# Study guide: side chains against a thioesterase surface

The target is a PaaI family thioesterase from Acuticoccus, and the binder is a 77-residue miniprotein.

Target sequence: MLRFPSSLPDDVIDRLTGLEQLRGIASGEFPMPTMLETLGFRLVEATARTVVLVGAPGENALNPMGKIHGGWAASILDSAMGCAVHATLAPGERFATLELKVNLTRALLPGMEPLTATGTLVSRGRRTAVSEAKLVGADGKTYAAGSSTCMILPPEPAR

Starting binder: STLLERLLNMSPDSPELEKFSSKEAREQLAKDVEEKVKKSGLSKKDRSIGRNIIKAIRENPKFSARQMRIKLKFLFQ

This is the structural model for those sequences.
Amino acid sequence: MLRFPSSLPDDVIDRLTGLEQLRGIASGEFPMPTMLETLGFRLVEATARTVVLVGAPGENALNPMGKIHGGWAASILDSAMGCAVHATLAPGERFATLELKVNLTRALLPGMEPLTATGTLVSRGRRTAVSEAKLVGADGKTYAAGSSTCMILPPEPAR
Amino acid sequence: STLLERLLNMSPDSPELEKFSSKEAREQLAKDVEEKVKKSGLSKKDRSIGRNIIKAIRENPKFSARQMRIKLKFLFQ
Repeated sequence: MLRFPSSLPDDVIDRLTGLEQLRGIASGEFPMPTMLETLGFRLVEATARTVVLVGAPGENALNPMGKIHGGWAASILDSAMGCAVHATLAPGERFATLELKVNLTRALLPGMEPLTATGTLVSRGRRTAVSEAKLVGADGKTYAAGSSTCMILPPEPAR
Repeated sequence: STLLERLLNMSPDSPELEKFSSKEAREQLAKDVEEKVKKSGLSKKDRSIGRNIIKAIRENPKFSARQMRIKLKFLFQ
């Protein structure tokens, strides 16, 4: 059977709720997903309806004009919104992102203080979920905002 | 234990977070963060992040105790 590296072993996915899985990632019981490490942001907290990621954009995230690439902001918001859906999963459930939209509302500069991405569940049905997120600075201002639609995948057949 | 240690070990929903609202508590927290940054062997990037957090603690009244806790966990944990 082909297996890909992941932060969560299959037996953990099958036994724990999504919220328990995310709290394990935030506490260091499970490793961060490699995307978060690559882009320099971390999952810090998870609750039933909200999750919090923190990141500081750096010199490794520049666009050609020397500003922080919009893709960095999109990535931390996508992670926050995906985690907000992940927090709702029953044991064995998975999800896939179907839509991601991000609006960049304030310029991001390399070396600025870390920013907080808070993902919030908007709604969860049996087969779909909608989430949103904001990227906020210590000044209380919004730097980016986004929304996402995810498909909920039922537990895989017994392996 | 320092104010920083108490903050880092605090539950996210703790009512004790309000103790960090005063200007005096913020200044002591900023000093605790300065000391921990000096002792921690952080990378150049992480030391710069630490300095930016310290500045926000001292200068930005909208930087809430909840936000301070989250960003300091990111830096030190």

Every structure and every outcome below is computed by a prediction model; none has been tested at the bench.

## F63I/F74V

Q: F63 sits in a binder loop and F74 near the end of helix 4. What happens when both aromatic rings give way to smaller, branched side chains?

A: Computed binding goes down by a wide margin, so the starting design remains the best design so far. In that design, F63 packs against the target's A138, while F74 lies against the target's R42, V54, G55 and P114. The model finds no reliable placement for this mutant, so its new contacts can't be read. Losing aromatic bulk may be part of the reason, but the pair doesn't show which replacement matters more.

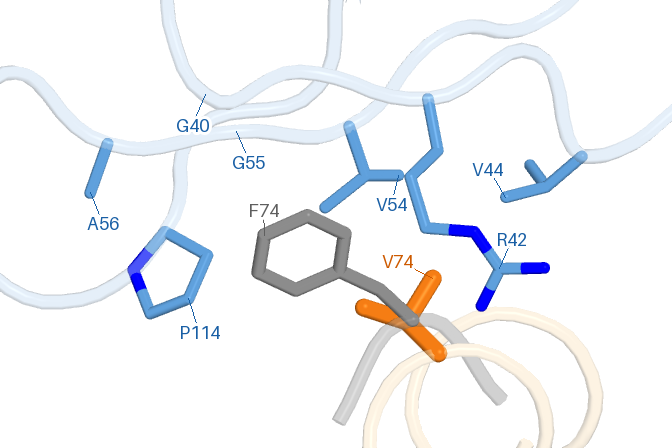
Close-up of F74V, with the old side chain gray, the new one orange and the target's residues blue, including R42, V54, G55 and P114. Each close-up shows one of several predicted models, with close polar atoms joined by dashes; some don't hold up in repeat predictions, and the text doesn't count them.

## I70Y

Q: I70 is on helix 4 of the binder. Can a larger, aromatic tyrosine take its place?

A: This mutant ranks far lower in the predictions, and isoleucine stays. I70 packs against the target's V44, E45 and V52. With tyrosine the model no longer settles on a trustworthy pose, so there are no new contacts to compare. A plausible reading is that the larger side chain doesn't fit at this spot.

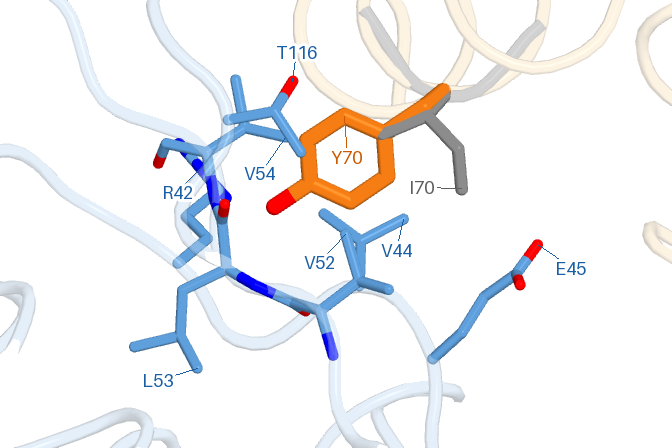
Close-up of I70Y, laid onto the earlier design's pose, with the target's V44, E45, V52 and V54 among the residues drawn.

## F63A/F74L

Q: The two phenylalanines change together again, F63 to alanine and F74 to leucine. Does a longer nonpolar side chain at position 74 serve better than valine did?

A: The mutant is predicted to bind much more weakly than the best design so far, which is still the starting one. Once more the binder has no dependable placement, so the contacts of F63 with the target's A138, and of F74 with R42, V54, G55 and P114, have no readable successors. Leucine is nonpolar but not aromatic, which may count against it. Because F63 changes too, the blame can't be assigned.

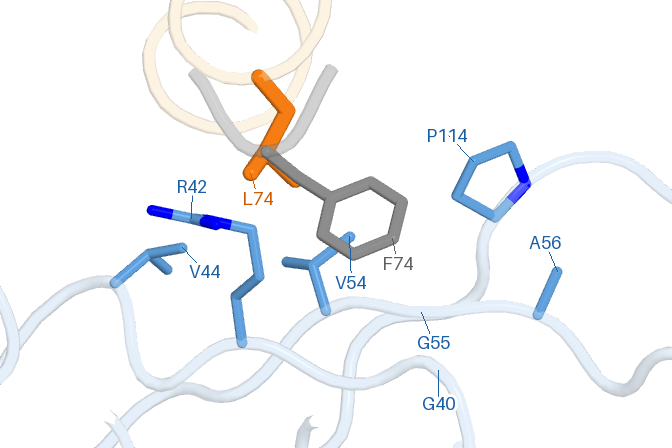
Close-up of F74L, with the target's R42, V54, G55 and P114 among the residues drawn.

## K71L

Q: K71 lies on helix 4 and carries a positive charge. What if an uncharged, nonpolar leucine replaces it?

A: Predicted affinity rises by a large step, and K71L is carried forward. The lysine makes a salt bridge with the target's E113, bonds to the backbone of P114 and packs on P114 and L115. Leucine gives up the charged and polar contacts and packs on the target's V54 and P114 instead. The likely reason is that a nonpolar side chain suits these nonpolar neighbors better than a charged one. Nearby, the backbone of K73 gains a hydrogen bond to the target's R42, and F74 shifts from P114 toward V44.

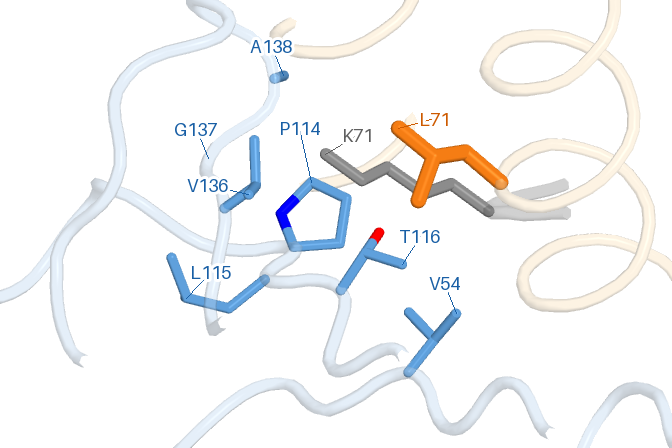
Close-up of K71L, with the target's V54, P114 and L115 among the residues drawn.

## F74Q

Q: Now F74 on helix 4 changes alone, to glutamine, which is polar and not aromatic. Does the interface tolerate it?

A: No: computed binding falls steeply, and phenylalanine is kept. F74 packs on the target's R42, V44, V54 and G55, and its backbone bonds to R42. Glutamine keeps only slight contact with R42 and V44. The binder's I49 and K73 lose contacts as well. Glutamine's polarity probably makes it a poor substitute for a ring among nonpolar residues.

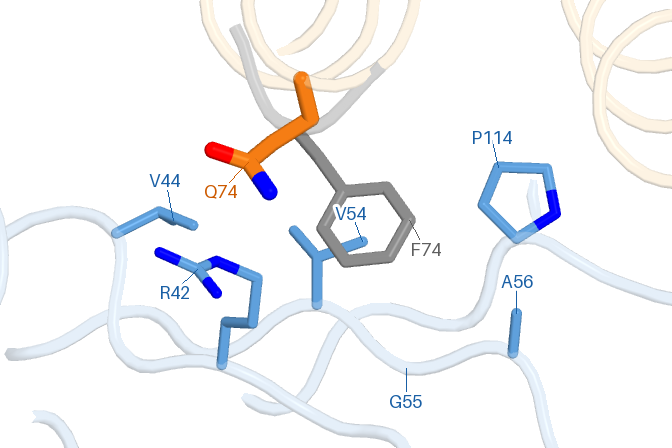
Close-up of F74Q, with the target's R42, V44, V54 and G55 among the residues drawn.

## I70A

Q: Position 70 on helix 4 gets the opposite treatment from tyrosine: isoleucine is cut back to alanine. How much does the lost bulk matter?

A: Hardly at all; this mutant ranks level with the best design so far, and the replacement isn't adopted. I70 packs on the target's V52, whereas A70 makes only faint contact with V44, E45, V52 and V54. Elsewhere, the binder's P12 and D13 reach the target's T47, and R66 packs on E45. These gains may offset the smaller side chain's weaker packing.

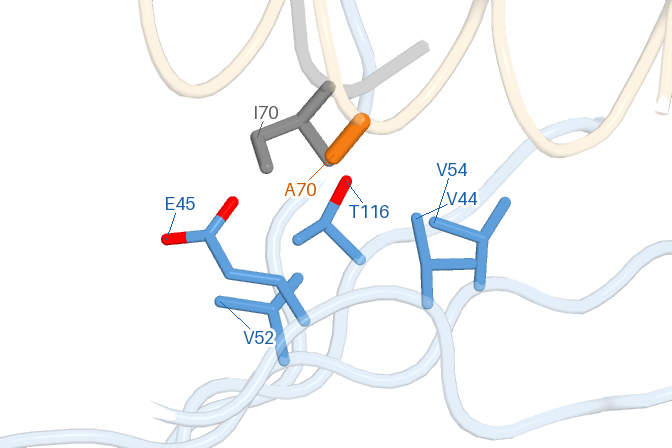
Close-up of I70A, with the target's V44, E45, V52, V54 and T116.

## I70A/K73R

Q: The same alanine returns, now with K73 on helix 4 changed to arginine, another positively charged side chain. Does the pair do better?

A: Predicted affinity is essentially unchanged, and neither replacement is taken up. A70 again touches the target only lightly. R73 preserves what K73 had: packing on the target's V44 and a hydrogen bond from its backbone to R42. Keeping the positive charge likely makes this a mild exchange.

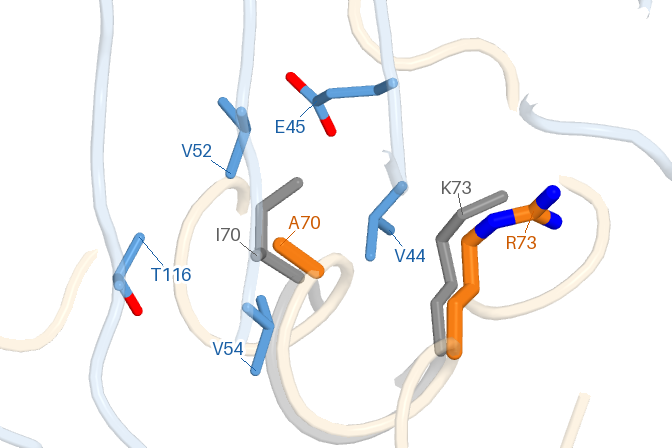
Close-up of I70A and K73R, with the target's V44, E45, V52, V54 and T116.

## A56S/Q67I

Q: On helix 3, A56 becomes the slightly larger, polar serine; on helix 4, the polar Q67 becomes the nonpolar isoleucine. What does the pair do?

A: It ranks far worse, and both replacements are dropped. A56 packs on the target's A138, and S56 instead makes a hydrogen bond to that residue's backbone. Neither Q67 nor I67 has a lasting contact with the target. The contacts don't account for so large a drop, and the two replacements aren't separated here.

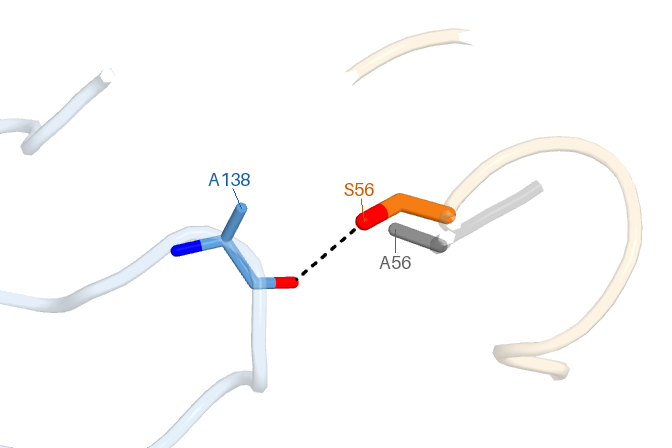
Close-up of A56S, with the target's A138.

## K73R

Q: What does arginine at position 73 do by itself?

A: It leaves computed binding about where it was, so lysine stays in the best design so far. K73 packs on the target's V44 and its backbone bonds to R42; R73 only grazes R42, and F74 loses its contact with V44. As the predicted ranking holds despite these losses, those contacts probably contribute little.

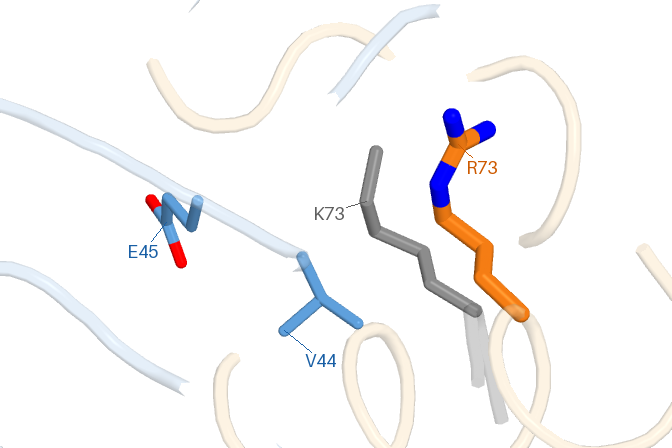
Close-up of K73R, with the target's V44 and E45.

## I49L

Q: I49, on helix 3, is exchanged for leucine, a side chain of the same size and polarity but a different shape. Is that neutral?

A: Not according to the model: the mutant is predicted to bind more weakly, and isoleucine remains. Both side chains pack on the target's A56, E113 and P114, and the binder's I70 even gains contact with V44. The contact pattern therefore doesn't explain the decline. The different branching may matter, but that is only a guess.

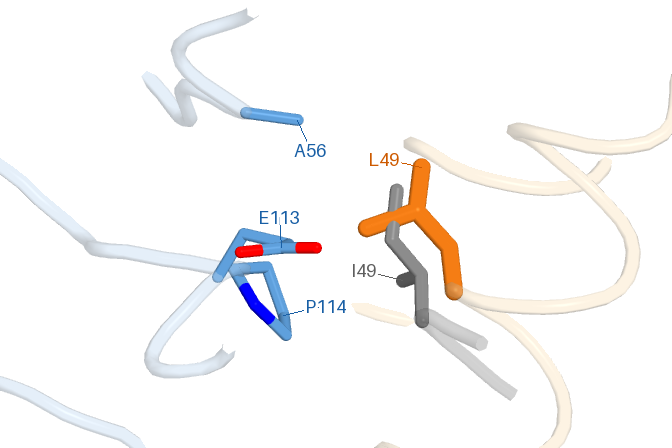
Close-up of I49L, with the target's A56, E113 and P114.

## K45G

Q: K45, on helix 3, is replaced by glycine, which has no side chain to offer. Is anything lost?

A: Contacts are lost, but the predicted ranking stays about the same, and the replacement isn't kept. K45 packs on the target's A56 and its side chain bonds to that residue's backbone. G45 has no lasting contact. This polar contact therefore seems to add little to predicted affinity.

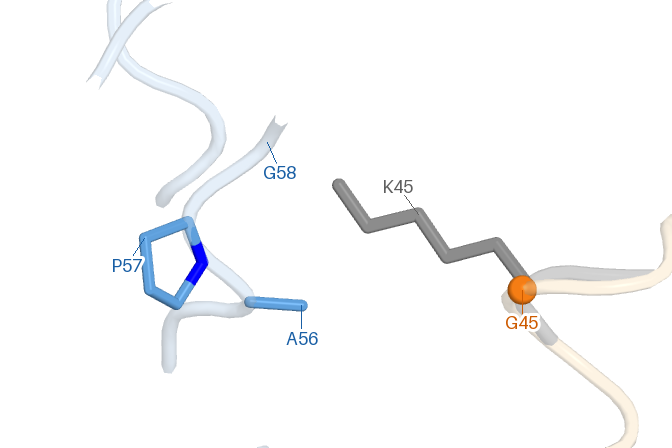
Close-up of K45G, with the target's A56, P57 and G58.

## Q67I/I70A

Q: Two helix 4 positions change together: polar Q67 to isoleucine, and I70 to the smaller alanine. Does moving the bulk from one position to the other help?

A: Computed binding goes up, and both replacements join the best design so far. Q67 has no steady contact, but I67 packs on the target's V52 and T116, while A70 packs on V44 and V52. Loop residues P12 and D13 now meet the target's R23, D13 through a salt bridge. Alanine alone changed little, so the gain may come from nonpolar I67 finding a place beside it, though Q67I isn't tried alone.

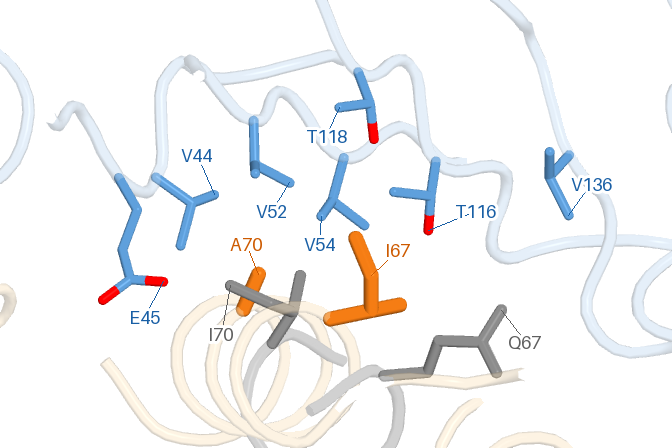
Close-up of I70A and Q67I, with the target's V44, V52 and T116 among the residues drawn.

## K73R beside I67 and A70

Q: With I67 and A70 in place, does arginine at position 73 fare differently?

A: It again makes no real difference to the predictions, and lysine is retained. K73 packs on the target's V44; R73 forms a hydrogen bond to that residue's backbone. The binder's P12 and F63 lose contacts with the target's R23 and V136. Lysine and arginine share a positive charge, which fits the flat result.

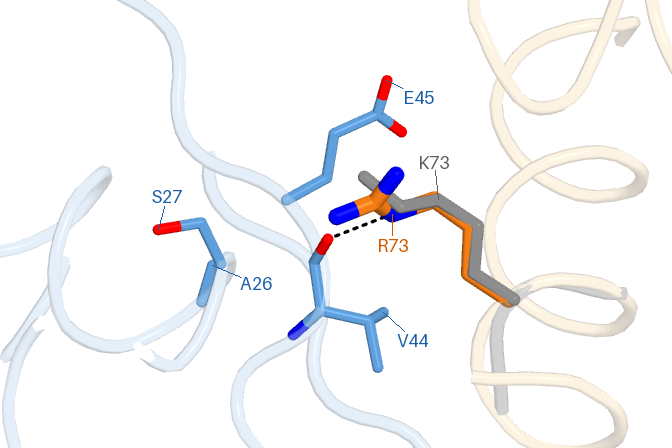
Close-up of K73R, with the target's A26, S27, V44 and E45.

## D13Y/L71Y

Q: Two tyrosines go in, one replacing the acidic D13 in a loop and the other replacing L71 on helix 4. Do larger side chains with more contacts bring tighter predicted binding?

A: Quite the reverse: this mutant ranks much lower, and neither tyrosine is kept. Y13 swaps the salt bridge with the target's R23 for a hydrogen bond and also touches E45, A46 and T47. Y71 packs on V54, P114 and A138, with hydrogen bonds to T116 and the backbone of P114. The longer contact list doesn't explain the large drop. Losing the charge pairing at D13 may contribute, but the two effects can't be separated.

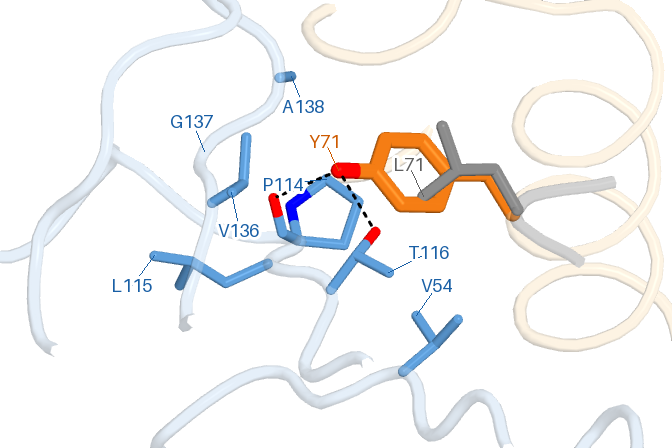
Close-up of L71Y, with the target's V54, P114, T116 and A138 among the residues drawn.

## S11D/K73R

Q: S11, in a loop, becomes the negatively charged aspartate, alongside arginine at position 73. Does the added charge help?

A: The pair ranks about even with the best design so far and isn't adopted. Neither S11 nor D11 has a steady contact with the target, so a small effect is unsurprising. R73 once more bonds to the backbone of the target's V44, where K73 packs.

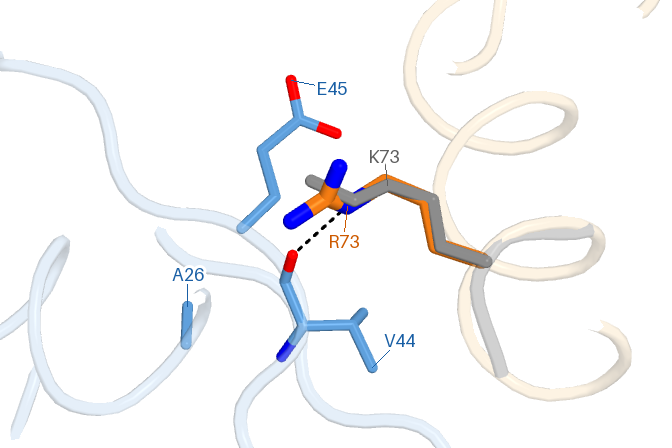
Close-up of K73R, with the target's A26, V44 and E45.

## L71I

Q: Leucine at position 71 on helix 4 is exchanged for isoleucine, equally nonpolar. Does the branching matter here?

A: Apparently not: predicted affinity barely moves, and leucine stays. Both side chains pack on the target's V54 and P114. Their shared nonpolar character probably matters more here than their exact shape.

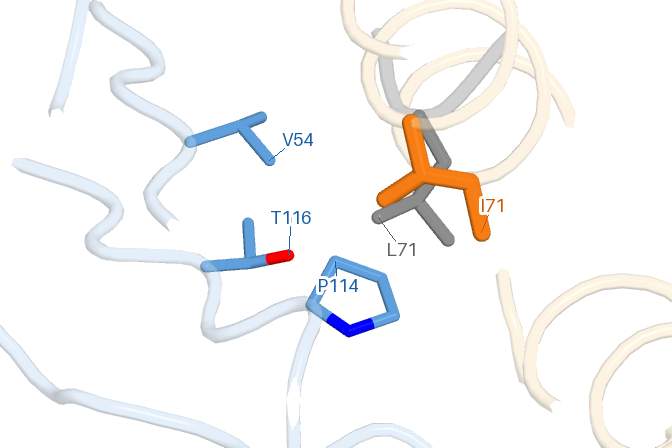
Close-up of L71I, with the target's V54, P114 and T116.

## P12D/L72V

Q: In the loop, P12 becomes a negatively charged aspartate; on helix 4, L72 becomes the smaller valine. What follows?

A: The mutant is predicted to bind more tightly, and both replacements are carried forward. P12 packs on the target's R23, while D12 forms a salt bridge with it, despite sitting near the like-charged E45. Neither L72 nor V72 has a steady target contact. The new charge pairing is the likelier source of the gain, though the replacements aren't tested apart. K73 also gains a salt bridge with the target's E45.

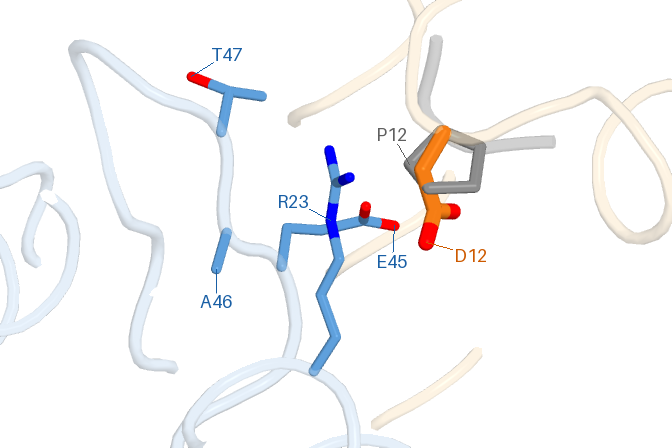
Close-up of P12D, with the target's R23, E45, A46 and T47.

## N60P/R69L

Q: N60, in a loop, becomes proline, and R69, on helix 4, becomes leucine. Can the interface spare both polar side chains?

A: Computed binding drops sharply, and both originals stay. N60 makes hydrogen bonds to the backbone of the target's A138 and G140, and R69 forms a salt bridge with E45. P60 and L69 have no lasting contact. K73 loses its salt bridge with E45 too. Losing polar and charged partnerships is a reasonable explanation, but the share of each replacement is unknown.

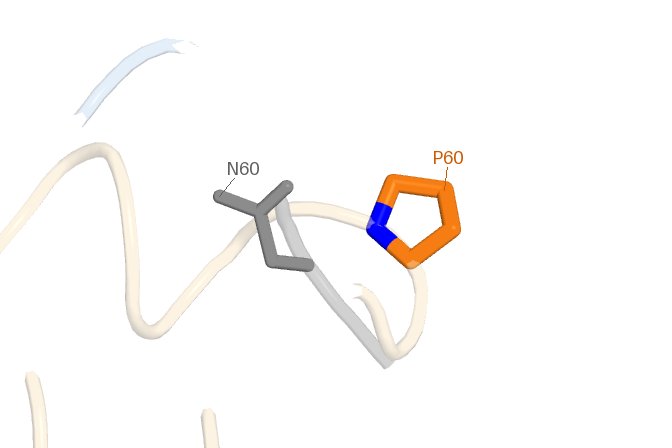
Close-up of N60P, with the old binder laid onto the new pose and no target residue close enough to be drawn.

## The overall best design

The best design overall is the one carrying P12D, Q67I, I70A, K71L and L72V. It ranks far better than the starting design in the predictions.

Final binder: STLLERLLNMSDDSPELEKFSSKEAREQLAKDVEEKVKKSGLSKKDRSIGRNIIKAIRENPKFSARIMRALVKFLFQ

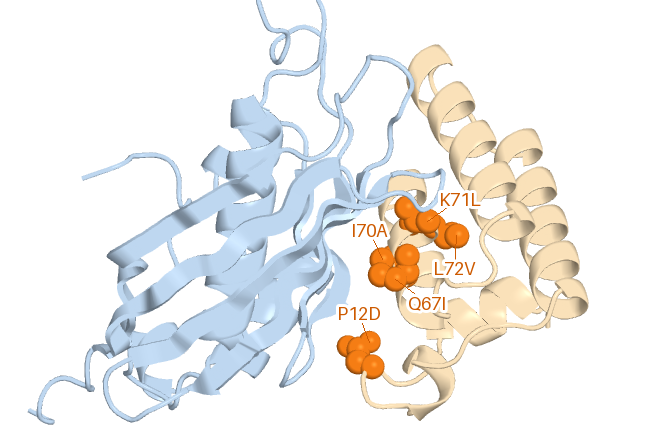
The whole final complex, with the target pale blue, the binder pale orange and the side chains that differ from the start shown as orange spheres.

## What this target wants from a binder

The predictions favor a nonpolar core on helix 4, framed by charged and polar contacts. Position 74 appears to want phenylalanine, which meets the target's R42, V54, G55, A56 and P114. Glutamine alone fares far worse there; valine and leucine also do, but only alongside changes at F63. Position 71 favors leucine or isoleucine near the target's P114 over lysine. Tyrosine there is doubtful, having been tried only with D13Y.

At positions 67 and 70, the favored pairing is isoleucine with alanine, against the target's V44, V52 and T116. Tyrosine at 70 is best avoided. On helix 3, isoleucine at 49 is preferred to leucine, for reasons the contacts don't reveal.

Around this core, the predictions favor acidic side chains at 12 and 13 facing the target's R23, and a positive charge at 69 facing E45. N60 holds the backbone of A138 and G140. The evidence for 12, 13, 60 and 69 comes from paired replacements, so each one's share stays uncertain. Position 73 accepts lysine or arginine, and K45 looks dispensable.

The broader lesson is to match the chemistry of each patch rather than to collect contacts: in these predictions, losing a salt bridge at 71 accompanies a large gain, while two tyrosines rich in contacts accompany a large loss.